Student: The target is bL21, a protein of the bacterial large ribosomal subunit, and the site is a patch of strands and neighbouring loops.

Target: MYAVFQVSGFQFNAEEGEVLRIPLQKVDKGSKLDFDEVLLLKDDDTTLIGNPLVDGAKIEAEVLEHGKDGKITIYKYKRRTKYRLTQGHRQDFSEIKINKIIAPEK

Starting nanobody: QWQLVESGGGLVQAGGSLRLSCTASGFTDIILAEGWYRQTAGNEREWVAFIFIIGEIVYADSVKGRFTISRDNAKNTVYLQMNSLKPEDTAVYYCAALLRSDLKHFHWGQGTPVTVSS

Here is the predicted structure of the unmutated complex.
């Protein structure tokens, strides 16, 4: 199962066990985080698209470390997005591991 | 002010093809996802296909292999190529957009009717 979800105004996708960079979270290394702004859940048998969020869905993650001045990918629709295509957009980040993707109860 | 404008609907025979377009204008925010819903009389809108800003694309089971969603970022336009159309594809098709600044509601177009005759 994988998810498309939003954190701090940015969109990510992940499967369980993946490690990714997100905007800096103001918590200690090793902290547990929950994300509930889930836009899509998908596995081999089902696709759950949100309306616009998938109600009852949750992503459980843990902070592996923090870093400073690192690149985070930003996507935009517009052809000319200075920030989407530009060099040098950097911000503080948290590296997280996705531990569990929880689908809503039936 | 923002708007989504659909075009390309119409009457087509079963087995035929149509291409729907949805052009976004007036948005200063980021569109996180854009896609298509359809609605038949007396029923709720049902999702058809979506494309997410990260490039993920999903289709409803009923249209997989027949419909293709794509995006032209230069024109701020999302397309739905509908091939091998069936009478059950008859509906009003709505463009839907999810903005980063408003995760509570889709922004909707006016709808474009599609009729597939046997």
């Amino acid at each position: 199962m994988y998810a498309v979800f939003q954190v701090s105004g940015f969109q990510f996708n992940a499967e369980e066990g993946e490690v990714l960079r997100i905007p800096l979270q103001k918590v200690d290394k090793g902290s547990k985080l929950d994300f509930d702004e889930v836009l899509l859940l998908k596995d081999d048998d089902t696709t759950l698209i949100g309306n616009p969020l998938v109600d009852g869905a949750k992503i459980e993650a843990e902070v592996l470390e923090h870093g400073k001045d690192g690149k985070i990918t930003i996507y935009k629709y517009k052809r000319r997005t200075k920030y989407r295509l530009t060099q040098g957009h950097r911000q503080d980040f948290s590296e997280i591991k996705i531990n569990k993707i929880i689908a809503p109860e039936k | 002010q923002w708007q989504l404008v659909e075009s390309g609907g119409g009457l087509v025979q079963a087995g035929g093809s149509l291409r729907l377009s949805c052009t976004a204008s007036g948005f200063t925010d980021i569109i996180l996802a854009e896609g298509w819903y359809r609605q038949t009389a007396g029923n709720e809108r049902e999702w058809v296909a979506f494309i997410f800003i990260i490039g993920e694309i999903v289709y409803a089971d009923s249209v997989k292999g027949r419909f293709t969603i794509s995006r032209d970022n230069a024109k701020n336009t999302v397309y739905l190529q509908m091939n091998s159309l069936k009478p059950e594809d008859t509906a009003v098709y709505y463009c839907a957009a999810l903005l980063r600044s408003d995760l509570k509601h889709f922004h909707w177009g006016q709808g474009t009717p599609v009729t597939v005759s046997s």

How do they meet?

Tutor: All structures and binding outcomes here are computed estimates, not measurements. Numbering runs sequentially along each chain. The binder's CDR2 lays Phe52 against target Val4, Gln11, Leu39, Leu40 and Ile49, a mostly hydrophobic surface. CDR1 reaches target Gln6 and Gln11, while CDR3 covers target Pro52.

Student: What does I30D+I53E+I54S do?

Tutor: Predicted affinity is far lower. Binder Asp30 gains a salt bridge to target Lys76, but in CDR2, Ser54 trades packing on target Val4, Gln11 and Asn13 for hydrogen bonds. Polar contacts may not repay the lost hydrophobic cover.

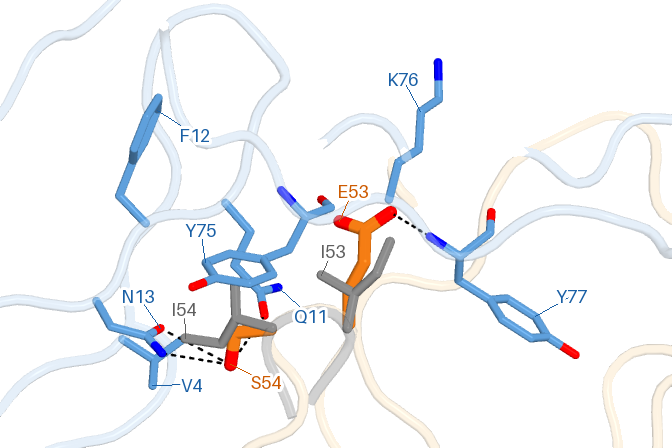
I54S and I53E near target Val4, Gln11 and Tyr75, with old side chains gray, new ones orange and target residues blue. These views use one predicted model apiece and draw its polar contacts as dashes; some don't hold up in repeat predictions, and the text doesn't count them.

Student: And I30R+I31Y+L32N+V58W?

Tutor: Predicted binding is about unchanged, so the starting design remains the current lead. The larger Trp58 in CDR2 additionally reaches target Tyr2 and Lys42, but binder Asn32 loses the packing on target Gln6. Gains and losses may cancel.

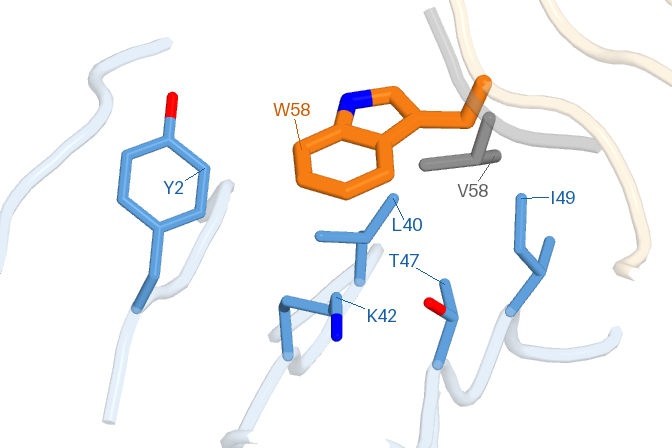
V58W beside target Tyr2, Leu40, Lys42 and Thr47.

Student: What about F27L+F52L+I54N?

Tutor: This variant is a much poorer predicted binder. It cannot be placed reliably, so its contacts are unknown. Shrinking binder Phe52 and making Ile54 polar plausibly undermines the packing around target Val4.

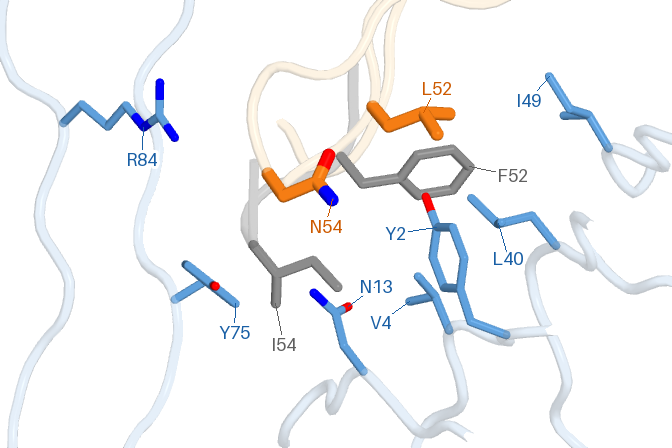
I54N and F52L near target Val4, Asn13 and Leu40.

Student: How does L32S+A33M+K104R fare?

Tutor: It is predicted to bind more tightly and becomes the current lead. In CDR1, Ser32 hydrogen-bonds to target Gln6 where leucine only packed, and Met33 reaches target Pro52, whereas alanine had no steady contact. Binder Arg104 stays peripheral, so the CDR1 pair seems the likelier cause, though no swap is isolated.

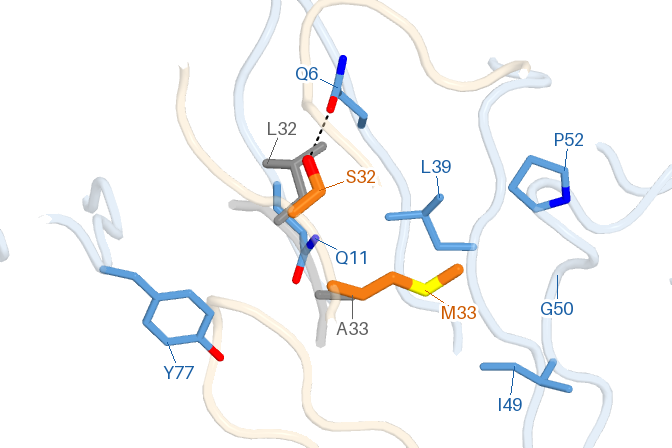
L32S and A33M with target Gln6, Gln11 and Pro52.

Student: What happens with D29P+I53M+R100K+L103W?

Tutor: The modelled interaction gets much weaker. Binder Met53 loses isoleucine's packing on target Tyr75, Lys76 and Tyr77. In CDR3, Lys100 and Trp103 both lose contact with target Gln6. Either region could be responsible.

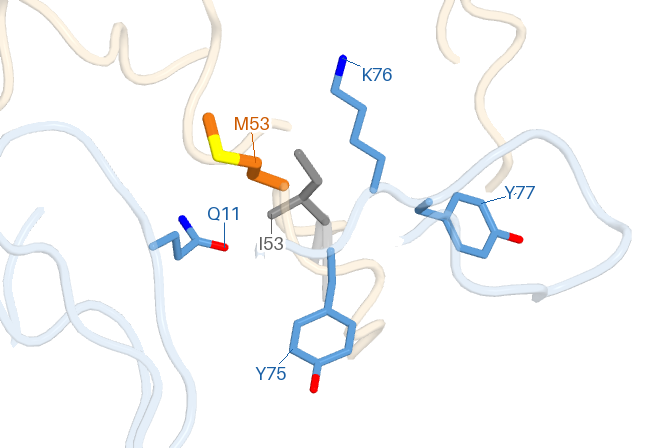
I53M near target Gln11, Tyr75, Lys76 and Tyr77.

Student: And F52N+L98I?

Tutor: Predicted affinity is much lower, with no trustworthy pose to inspect. A small polar asparagine probably cannot replace the binder's Phe52 ring against target Leu39, Leu40 and Ile49, though the CDR3 swap may contribute.

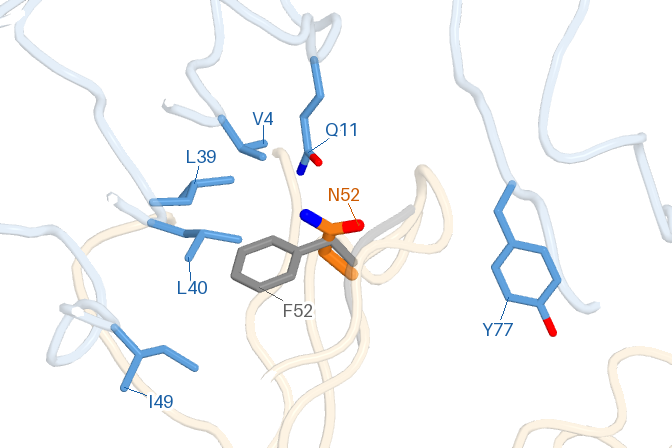
F52N facing target Val4, Leu39, Leu40 and Ile49.

Student: What of S32L+I53N+S101R+H105S?

Tutor: It is predicted to bind more weakly. Binder Leu32 gives up the hydrogen bond to target Gln6, while Asn53 gains backbone hydrogen bonds but stops packing on target Gln11, Tyr75 and Tyr77. Both swapped CDR3 positions make little or no contact.

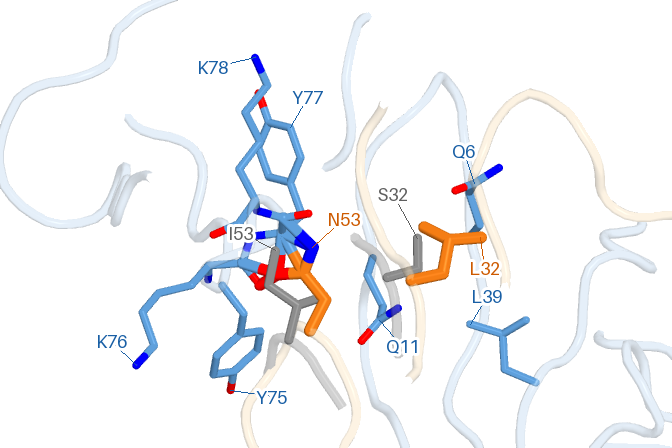
I53N and S32L near target Gln6, Gln11 and Lys76.

Student: How about I31V+F52V+L98Y?

Tutor: That is a far poorer predicted binder, and its placement is uncertain. Valine keeps binder position 52 hydrophobic but may be too short to span the patch. Tyrosine at binder position 98 might also crowd target Pro52.

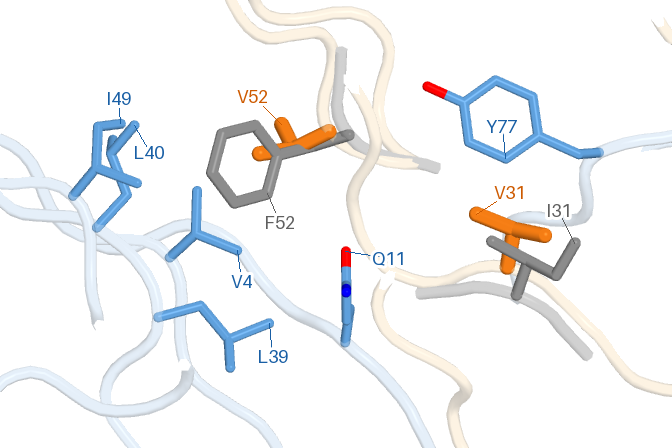
F52V and I31V with target Leu39, Ile49 and Tyr77.

Student: And F50V+I54G+L98M?

Tutor: The modelled interaction gets far weaker. Binder Val50 still touches target Ile49, and Met98 still meets target Pro52. Binder Gly54, having no side chain, loses the packing on target Val4, Gln11, Asn13 and Tyr75, which looks like the main cost.

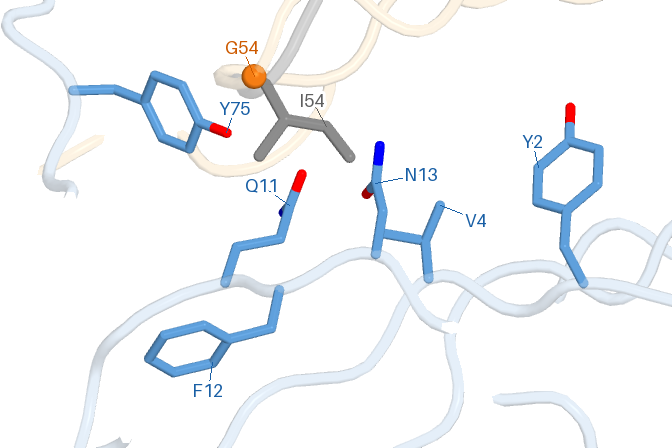
I54G beside target Val4, Gln11, Asn13 and Tyr75.

Student: What does D29S+I53L+H105G give?

Tutor: Lower predicted affinity. Binder Leu53 keeps isoleucine's partners and the other two positions hardly engage, so their contacts don't explain it. Indirect losses, such as binder Phe52's contact with target Gln11, may matter.

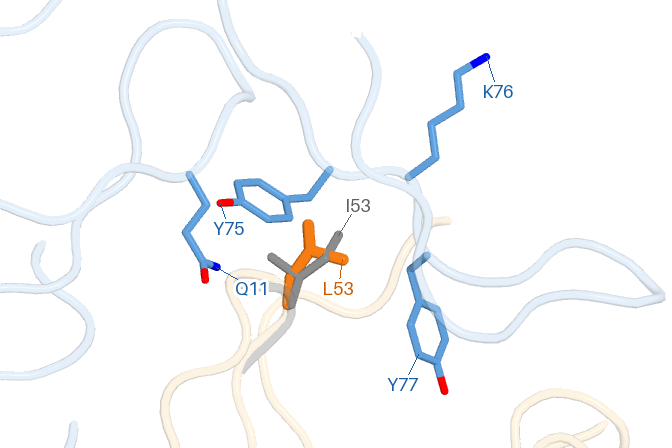
I53L near target Gln11, Tyr75, Lys76 and Tyr77.

Student: What about L98A+F106Y?

Tutor: Predicted affinity is higher, making this the current lead. In CDR3, Tyr106 keeps the ring against target Asn51 and Pro52 and adds a hydrogen bond to the target's Gly50 backbone. Binder Ala98 still touches that proline, and its smaller size may let binder Met33 reach target Leu39 and Ile49. Either swap could help.

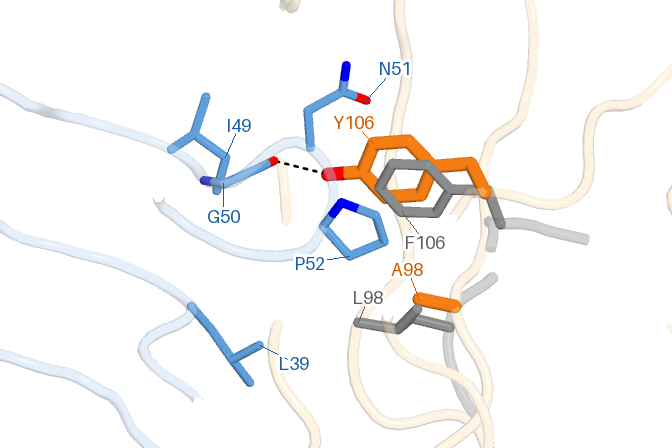
F106Y and L98A by target Gly50, Asn51 and Pro52.

Student: And V58Y+R100L+Y106T?

Tutor: The variant is predicted to bind more weakly. Binder Thr106 hydrogen-bonds to target Asn51 but loses the ring's packing and the bond to target Gly50, while binder Leu100 leaves target Gly9. A new hydrogen bond from binder Tyr58 to target Tyr2 apparently doesn't compensate.

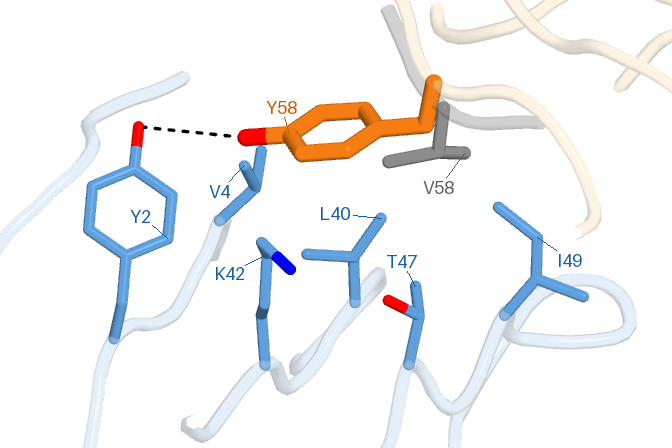
V58Y near target Tyr2, Leu40 and Lys42.

Student: How does S32L+F52L+I53Q do?

Tutor: It is a poorer predicted binder. Binder Leu52 holds target Val4 and Leu40 but no longer reaches Gln11, Leu39 or Ile49. Binder Leu32 and Gln53 also engage target Gln11 less, so the cost may be shared.

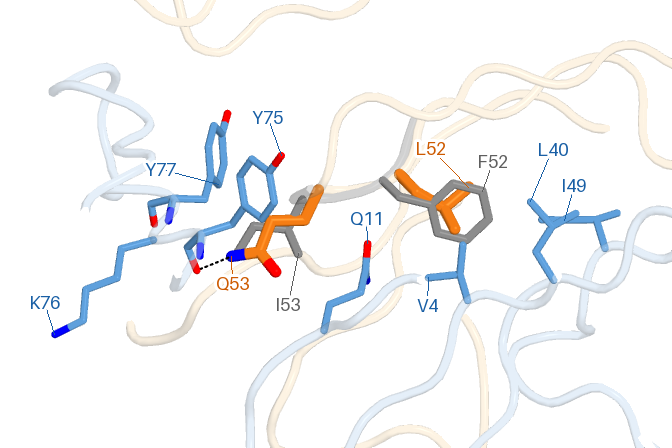
F52L and I53Q with target Val4, Gln11, Leu40 and Ile49.

Student: And F52Q+I53L+R100Q?

Tutor: Predicted affinity is far lower. Binder Gln52 only grazes the hydrophobic patch, while Leu53 and Gln100 keep their predecessors' contacts. That suggests the missing ring matters most.

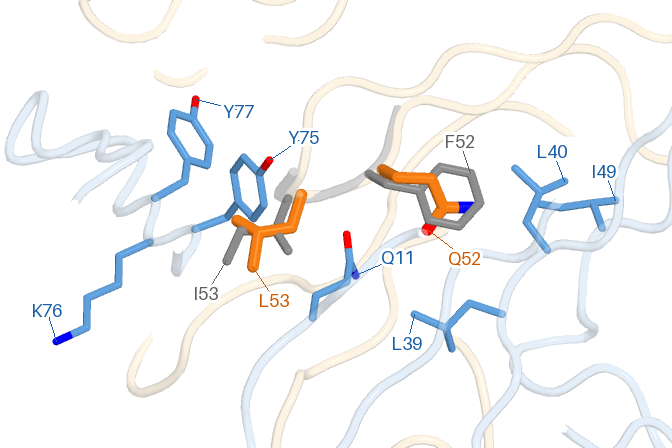
F52Q and I53L near target Leu39, Leu40, Ile49 and Tyr75.

Student: What happens with L103Y+Y106L?

Tutor: The modelled interaction gets much weaker. In CDR3, Tyr103 loses leucine's contacts with target Gln6 and Leu39, perhaps because a flat ring fits there less well. Binder Leu106 still packs but lacks a hydroxyl, and the bond to target Gly50 disappears.

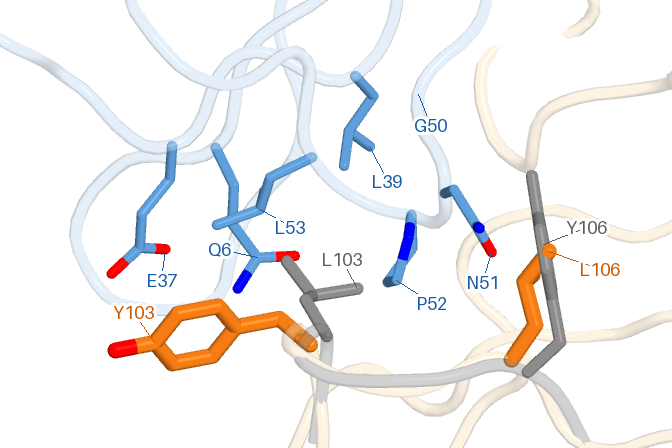
L103Y and Y106L with target Gln6, Leu39, Gly50 and Pro52.

Student: What about I53Q+E56D+I57L+L99T?

Tutor: The modelled interaction gets stronger, and this becomes the current lead. In CDR2, the shorter Asp56 keeps glutamate's hydrogen bond to target Tyr2 and adds one to target Asn13. Binder Gln53 loses its packing but retains the backbone bond to target Gln11; binder Leu57 and Thr99 make no steady contact. The pose also shifts, taking binder Ile54 off target Val4 and onto Phe12, so no single swap can take the credit.

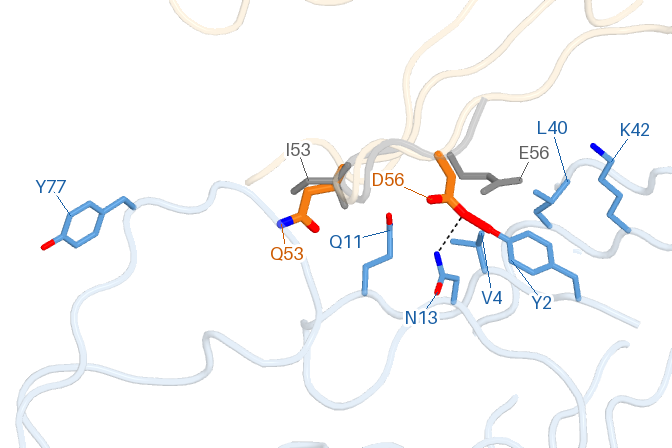
E56D and I53Q near target Tyr2, Val4, Gln11 and Asn13.

Student: Which design is best overall?

Tutor: That one, combining L32S+A33M+I53Q+E56D+I57L+L98A+L99T+K104R+F106Y. Its predicted affinity is far higher than the starting design's, and its interface is modelled with confidence.

Final sequence: QWQLVESGGGLVQAGGSLRLSCTASGFTDIISMEGWYRQTAGNEREWVAFIFQIGDLVYADSVKGRFTISRDNAKNTVYLQMNSLKPEDTAVYYCAAATRSDLRHYHWGQGTPVTVSS

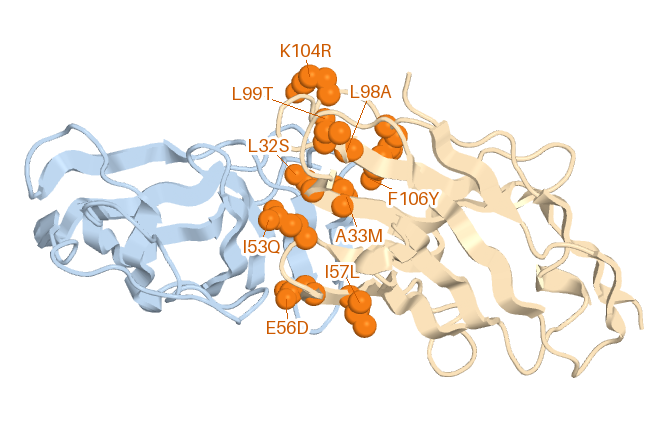
The whole final complex, with the target pale blue, the binder pale orange and side chains that differ from the start as orange spheres.

Student: So what does this target want from a binder?

Tutor: Since swaps always come in groups, these are inferences. The predictions favor a hydrophobic centre with hydrogen bonds around it. The centre uses an aromatic Phe52 on target Val4, Leu39, Leu40 and Ile49, supported by the binder's aliphatic Met33, Ile54 and Leu103, with a small Ala98 beside target Pro52.

Around it, they favor short polar side chains, with binder Ser32 bonding to target Gln6 and binder Asp56 to target Tyr2 and Asn13. Binder Tyr106 offers both a ring and a hydroxyl to the target's Gly50 to Pro52 loop.

On the binder, they argue against smaller or polar residues at 52 and 54, bulky aromatics at 103, losing the ring at 106, and returning to leucine at 32. Added polar contacts appear most useful when the central packing stays intact.